The target was Stage V sporulation protein S from Bacillus subtilis: MEILKVSAKSSPNSVAGALAGVLRERGAAEIQAIGAGALNQAVKAVAIARGFVAPSGVDLICIPAFTDIQIDGEERTAIKLIVEPR

The starting design was a 67-residue minibinder: MDEEELEEDFEDLEELFEEAAKGASPRLKRRIEHELEAMRQEPPTEEALIEYALKAIDIFNEEDAEE

A model of the two together, with the target as the first chain:
């Protein structure tokens, strides 16, 4: 599964385009966001991507989960979003 | 993240809820309006931003089929 890493400075429109492409090629995608700002950009991107695929009759679901990751030897909490067709 | 960035992110999230309410069923529209009311009473903290971002995702998943 392709993983799209999103930061607080990511463009929601660009992430949405990448998300739509991964869904088209792979059938599902994962977004990783660390922190509240990154999550906000990821949610915007999902909303935009839902609009991209709606004319094709595709409805997307988004499954959030908290996960812990290691960055520079420190554990950080991240949120992953699994996005797939319903 | 500083207070100004949090406020901007909250405003963006409010806009997402408002956009989702357009075209939503009456039931989903009432839920969205309830979340907007509650969100506007919250201080703009990182915890609150995460909470309401997750609620927006929940709303995406609960969209009614066009029936």
């Amino acid at each position: 599964m392709e993983i799209l890493k999103v930061s607080a400075k990511s463009s929601p429109n660009s992430v949405a385009g990448a998300l739509a492409g991964v869904l088209r090629e792979r059938g599902a995608a994962e977004i990783q966001a660390i922190g509240a700002g990154a999550l906000n950009q990821a949610v915007k991107a999902v909303a935009i991507a839902r609009g991209f695929v709606a004319p094709s009759g595709v409805d997307l679901i988004c499954i959030p989960a908290f996960t812990d990751i290691q960055i520079d030897g420190e554990e950080r909490t991240a949120i992953k979003l699994i996005v797939e067709p319903r | 993240m500083d207070e100004e960035e949090l406020e901007e992110d909250f405003e963006d999230l409010e806009e997402l809820f408002e956009e989702a309410a357009k075209g939503a069923s009456p039931r989903l529209k009432r839920r969205i309006e309830h979340e907007l009311e509650a969100m506007r009473q919250e201080p703009p903290t990182e915890e609150a931003l995460i909470e309401y971002a997750l609620k927006a995702i929940d709303i995406f998943n609960e969209e009614d089929a066009e029936e």

The site combined a helical face of the target, running from Ala36 to Arg50, with neighbouring strand residues including Cys62, Pro64, Phe66 and Leu81. The binder's third helix laid Ile50, Ala53, Leu54, Ile57 and Phe60 across this largely nonpolar surface, while its first helix reached target Asn40, Val43 and Lys44. None of these binders was made or assayed; all structures and outcomes were computed.

The first trial, Glu63Tyr, was predicted to be tolerated, with no real change from the start. In the binder's tail, Glu63 had formed a salt bridge with target Arg50 while lying near the like charge of target Asp59. Tyrosine only grazed Arg50, so removing an attraction and a repulsion together may have evened out. The starting design remained the current lead.

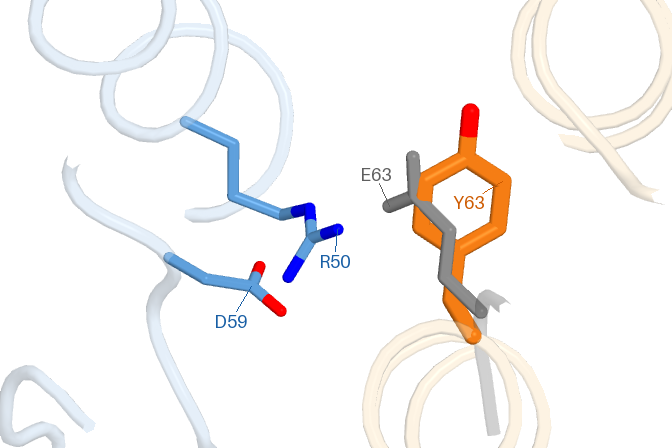
Glu63Tyr beside target Arg50 and Asp59, with the old side chain gray, the new one orange and target residues blue. These views use one predicted model apiece and draw its polar contacts as dashes; the discussion ignores those that don't recur across predictions.

Asp9Ala+Phe17Leu gave a slight predicted gain and became the current lead. Both swaps lay in the first helix. Asp9 had rested against target Asn40, which alanine hardly reached, and position 17 had no lasting target contact either way. Elsewhere, binder Leu49 met Asn40 and binder Glu63 paired with target Arg86. The contributions of the swaps could not be separated.

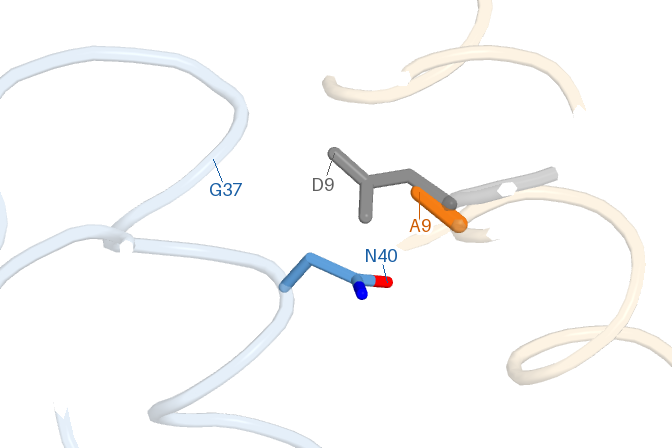
Asp9Ala with target Gly37 and Asn40.

Gly23Glu+Phe60Met came out behind in the prediction. Phe60 had spread over target Val43, Val46, Ala47 and Arg50, whereas methionine kept Ala47 and Arg50 but left the valines. Binder Leu16 also slipped off target Val43 and Lys44. Thinner nonpolar packing was a possible cause, although Glu23, away from the interface in the first helix, could also have contributed.

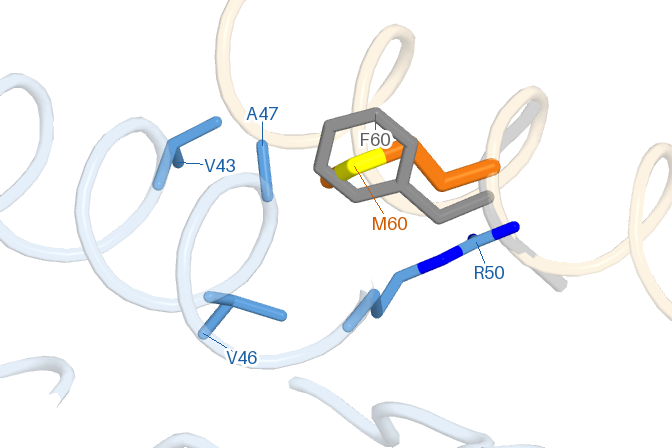
Phe60Met with target Val43, Val46, Ala47 and Arg50.

Gly23Glu alone produced a large predicted loss. Glycine had made no stable contact with the target, yet the altered binder could not be placed with confidence. The contacts did not explain this, or why the same swap had fared less badly alongside Phe60Met.

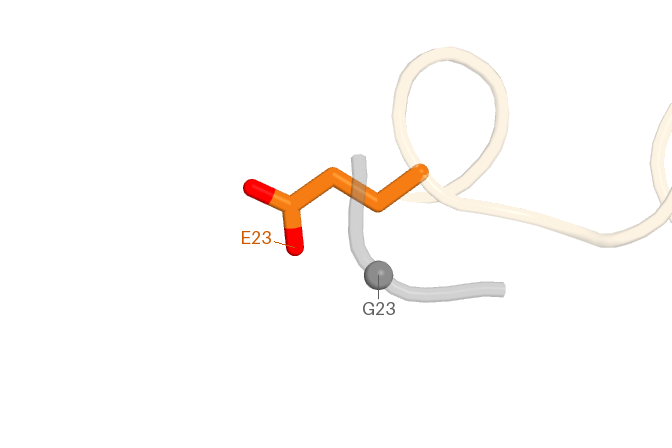
Gly23Glu, with no target residue near enough to draw.

Ala9Leu+Asn61Trp was predicted to be severely damaging, and no reliable binding mode emerged. Ala9 had only brushed target Asn40, but Asn61, at the end of the third helix, had hydrogen-bonded to the backbone of target Cys62 and made a backbone hydrogen bond with target Arg86. A bulky indole probably could not replace a small amide along that strand, though Leu9 may have shared the blame.

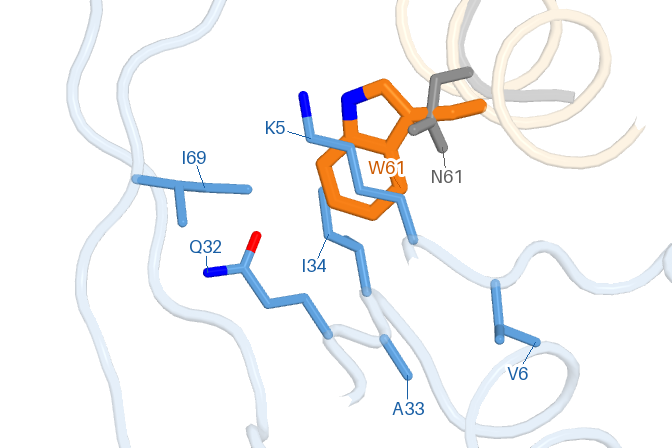
Asn61Trp, with the old binder laid onto the new pose, near target Lys5, Val6, Gln32, Ala33, Ile34 and Ile69.

With Ile57Leu, predicted affinity decreased sharply. Ile57 had sat in the middle of the interface against target Val43, Cys62, Pro64 and Leu81. Leucine lost Leu81, while binder Phe60 lost target Val43 and Ala47 and binder Leu49 left target Asn40. Moving the side chain's branch point preserved its size and greasiness but apparently, in this background, disturbed packing along the helix.

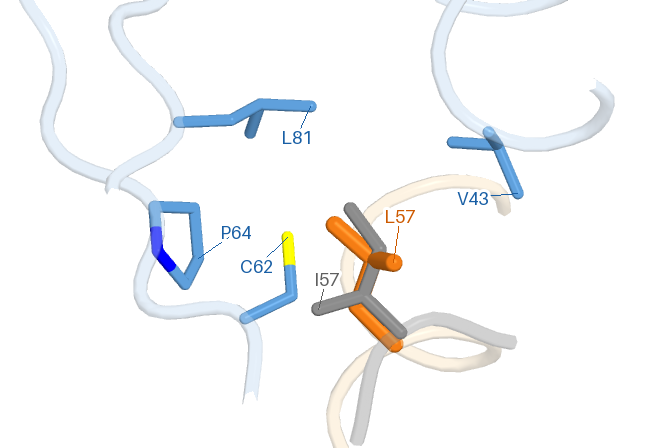
Ile57Leu among target Val43, Cys62, Pro64 and Leu81.

Ala53Asn+Ile57Leu+Glu67Gln was predicted to be advantageous and became the current lead. Ala53 had touched only target Leu39; asparagine also reached Val43 and Asn40 and hydrogen-bonded to the latter. Leu57 now held target Val43, Cys62 and Leu81, giving up Pro64, and terminal residue 67 stayed out of steady contact. The fuller fit and polar partner at position 53 plausibly made up for a leucine that had been costly alone, but that swap was not isolated.

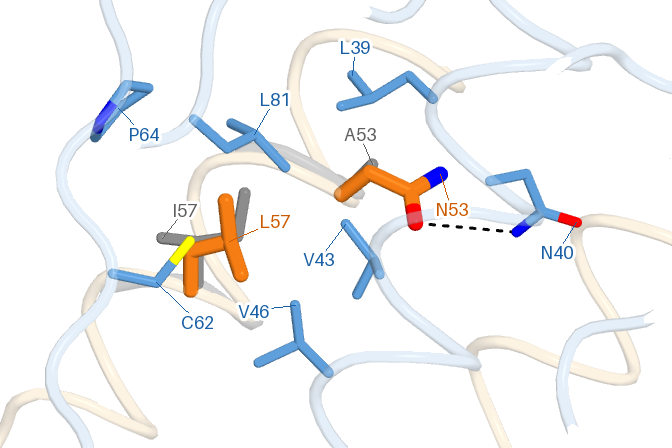
Ile57Leu and Ala53Asn with target residues including Leu39, Asn40, Val43, Cys62 and Leu81.

Glu42Ala+Glu51Arg left predicted affinity essentially unchanged and was not kept. Neither position, one in a binder loop and the other in the third helix, engaged the target before or after. That probably explained why a sizeable shift in charge mattered so little.

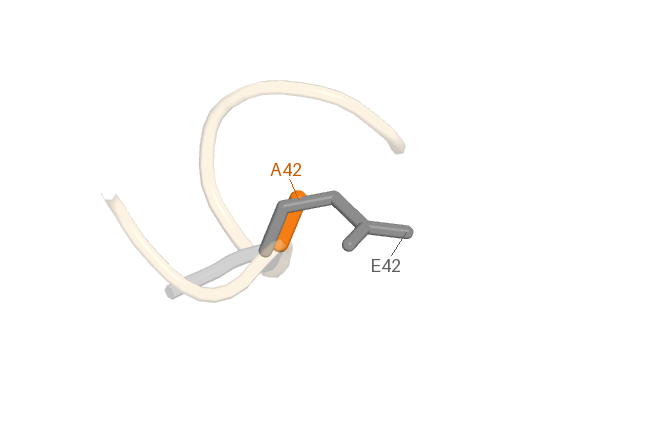
Glu42Ala, with no target residue within drawing range.

Asn53Asp+Asp58Ala was predicted to be tolerated, without displacing the current lead. Aspartate preserved the packing against target Leu39, Asn40 and Val43 and the hydrogen bond to Asn40, while binder position 58 had no steady partner. Asparagine and aspartate have similar shapes and both offer an oxygen to accept a hydrogen bond, which may have been what this spot needed.

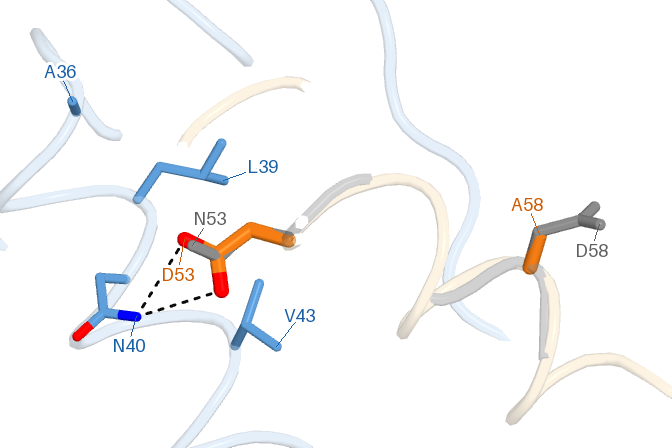
Asn53Asp and Asp58Ala with target Ala36, Leu39, Asn40 and Val43.

Ala9Gly+Ala38Lys brought a predicted loss. Glycine skimmed target Asn40 much as alanine had, and position 38, in the binder's second helix, stayed off the target, but binder Leu16 lost target Val43. Glycine's flexibility might have loosened the first helix, although an indirect effect of the lysine remained possible.

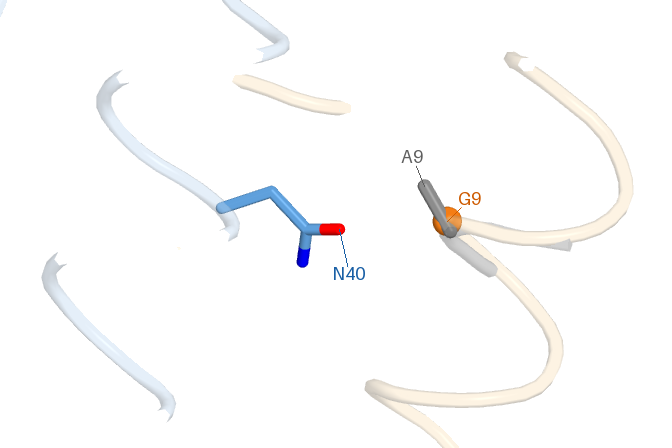
Ala9Gly beside target Asn40.

Met1Leu+Asn53Tyr fell far behind in the prediction, leaving the binder's placement uncertain. The binder's opening methionine had covered target Ala36 and Gly37, and Asn53 had fitted against target Leu39, Asn40 and Val43. An aromatic ring was probably too large for a space that had accepted alanine, asparagine and aspartate, though the effect of Leu1 was unresolved.

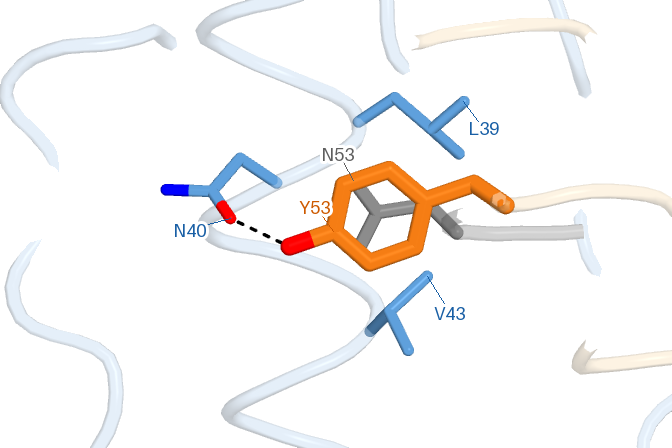
Asn53Tyr with target Leu39, Asn40 and Val43.

Phe60Met alone came out level in the prediction and was not carried forward. In the current lead, Phe60 lay against just target Ala47 and Arg50. Methionine retained these and added a backbone hydrogen bond with Arg50, so a flexible nonpolar chain seemed an adequate substitute for the ring here. The earlier loss with Gly23Glu+Phe60Met could have reflected either the accompanying swap or the different background.

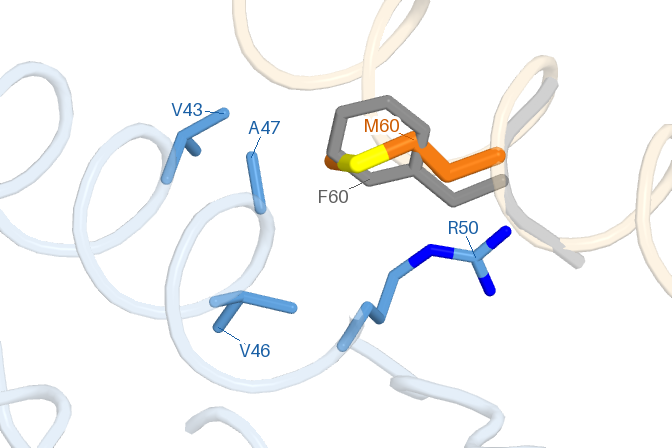
Phe60Met beside target Val43, Val46, Ala47 and Arg50.

With Glu63Asp, predicted affinity increased slightly, and this design became the current lead. Glutamate had leaned on target Arg86, whereas the shorter aspartate kept the negative charge but scarcely reached it. No other contact changed, so the interface offered no clear reason for the gain.

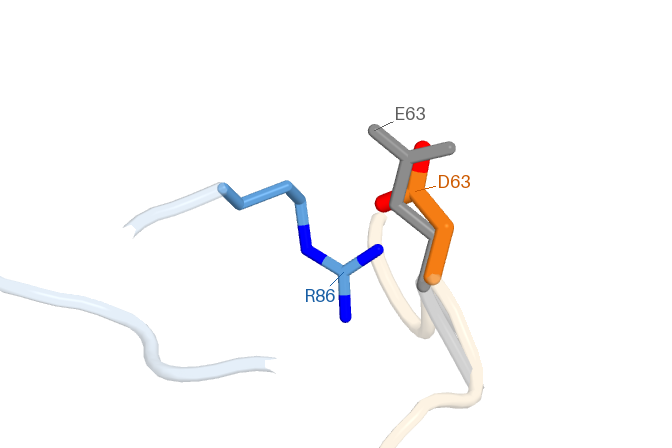
Glu63Asp beside target Arg86.

Ile50Trp+Phe60Asp was predicted to be strongly damaging and yielded no trustworthy complex. Ile50 had nestled against target Ala36, Leu39 and Phe66, while Phe60 had covered target Ala47 and Arg50 at the other end of the site. Tryptophan may have crowded its patch, and aspartate may have sacrificed nonpolar cover despite the nearby arginine. Either could have been enough.

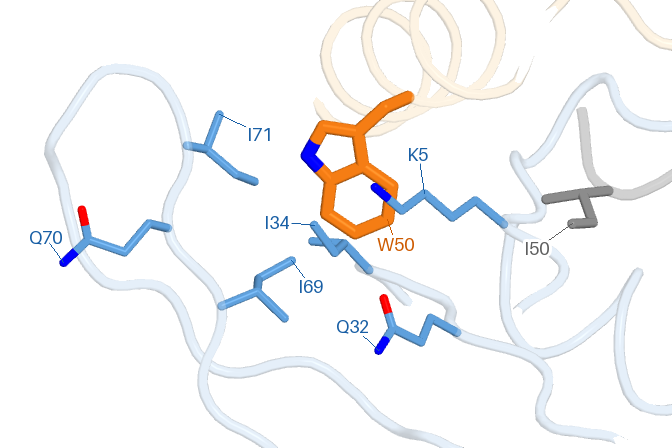
Ile50Trp, with the old binder overlaid on the new pose, near target Lys5, Gln32, Ile34, Ile69, Gln70 and Ile71.

Met1Gln+Leu49Lys+Leu57Phe gave a large predicted loss, with no dependable arrangement on the target. Met1 had contacted target Ala36 and Gly37, Leu49 had contacted Ala36 and Asn40, and Leu57 had sat among Val43, Val46, Cys62 and Leu81. Polar chains likely made poorer cover for Ala36, and phenylalanine may have overfilled a central position already sensitive to shape.

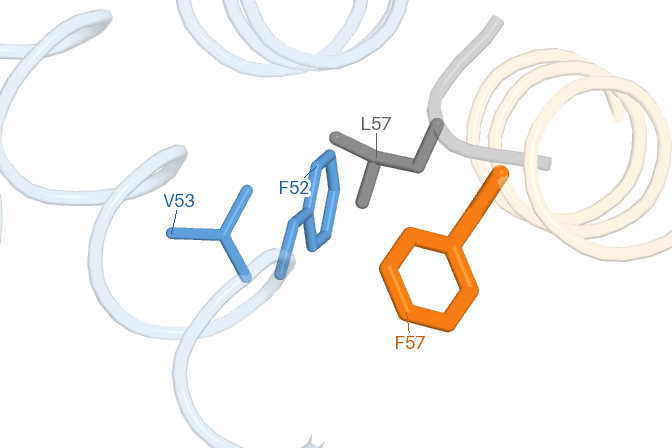
Leu57Phe, with the old binder laid onto the new pose, near target Phe52 and Val53.

Predicted affinity decreased steeply with Ala9Arg+Asn53Met+Asn61Tyr, and the binding mode became doubtful. The swaps removed the amides that had hydrogen-bonded to target Asn40 and the backbone of target Cys62, and put a long charged chain where Ala9 had just reached Asn40. Losing those compact polar anchors was a reasonable explanation, consistent with the earlier trials that enlarged binder positions 53 and 61.

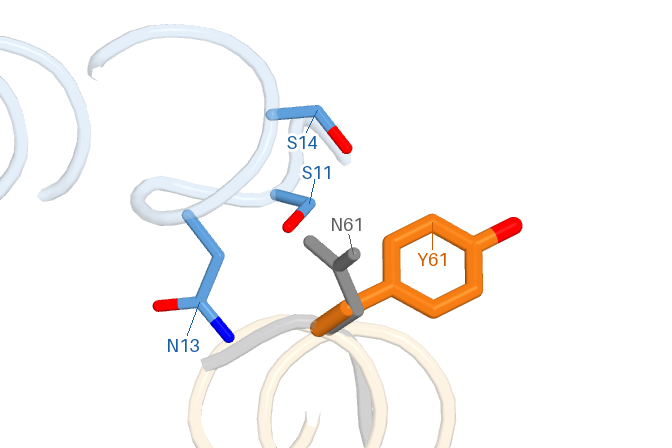
Asn61Tyr, with the old binder overlaid on the new pose, near target Ser11, Asn13 and Ser14.

Gly23Glu+Asp58Ala was neutral in the prediction, and the current lead stood. Neither binder position held a steady target contact, though binder Leu57 lost target Val46 and binder Asp63 moved near target Asp59 and Arg86. The severe effect of Gly23Glu alone thus did not recur in this setting, for reasons the contacts did not reveal.

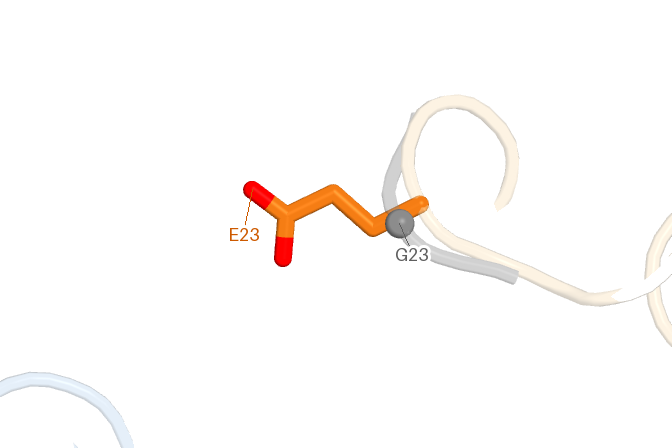
Gly23Glu, with no target residue close enough to show.

Ala9Tyr+Asp12Glu came out slightly behind in the prediction. Tyrosine lay against target Gly37 and Asn40. Glu12 kept the salt bridge to target Lys44 and added a hydrogen bond to Asn40, but lost aspartate's packing against the lysine. Binder Met1 also left Gly37, and binder Leu57 left target Val46, suggesting that the longer side chains gained their contacts at the expense of existing ones.

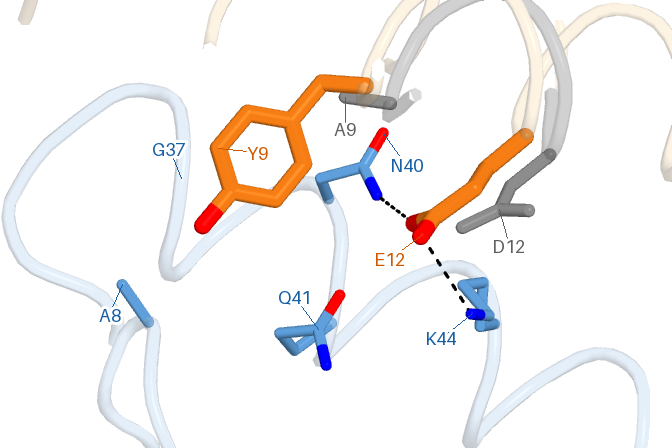
Asp12Glu and Ala9Tyr with target Ala8, Gly37, Asn40, Gln41 and Lys44.

Asp63Tyr was predicted to be damaging. A faint contact with target Arg86 gave way to a faint one with target Arg50, binder Asp64 moved up to target Arg50 and Asp59, and binder Leu16 lost target Val43 and Ala47. Since tyrosine had been tolerated here in the starting design, the cost may have come from this rearrangement more than from the ring itself.

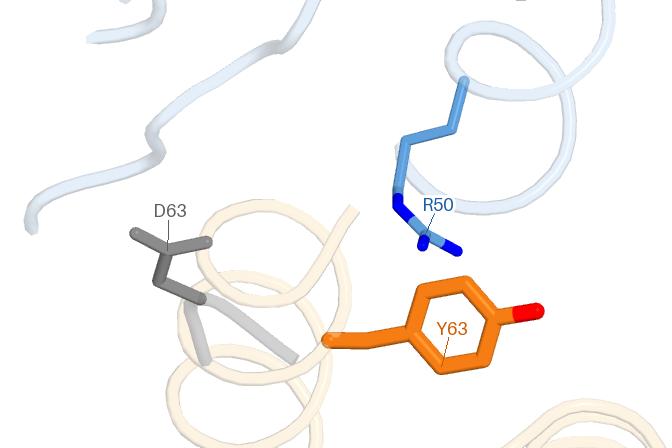
Asp63Tyr beside target Arg50, with the old binder laid onto the new pose.

The best design overall carried Asp9Ala+Phe17Leu+Ala53Asn+Ile57Leu+Glu63Asp+Glu67Gln and came out far ahead of the start in the prediction, with a confidently modelled interface: MDEEELEEAFEDLEELLEEAAKGASPRLKRRIEHELEAMRQEPPTEEALIEYNLKALDIFNEDDAEQ

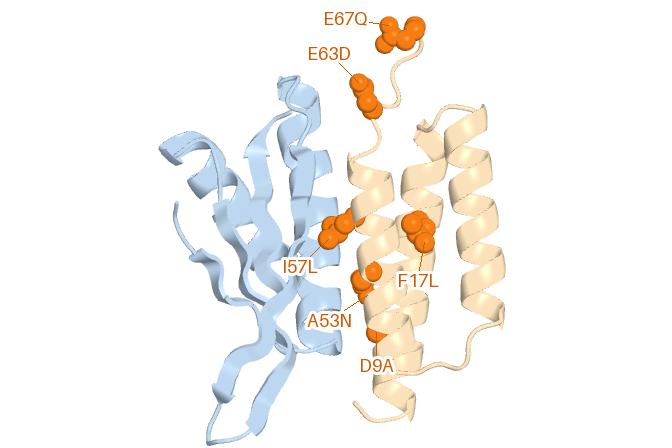
The whole final complex, with the target pale blue, the binder pale orange and side chains that differ from the start as orange spheres.

The predictions favored a binder whose third helix presented a closely fitted nonpolar stripe. Leu49 and Ile50 covered target Ala36, Ile50 and Leu54 met target Leu39 and Phe66, and Leu57 filled the space among target Val43, Val46, Cys62 and Leu81. Leucine at 57 came out ahead only when introduced with Asn53 and Gln67. Binder position 60 accepted phenylalanine or methionine against target Ala47 and Arg50. Compact polar groups completed the stripe: asparagine or aspartate at 53 for target Asn40, and asparagine at 61 for the backbone of target Cys62.

Alongside, the favored design kept binder Met1 over target Ala36 and Gly37, a small alanine at 9, Asp12 paired with target Lys44, and Leu16 against target Val43, a contact missing from several designs that fell behind. Aspartate was mildly preferred at binder position 63. The predictions argued against bulky replacements at binder positions 50, 53, 57 and 61 and against charges at 49 and 60, although each of those warnings came from combined swaps.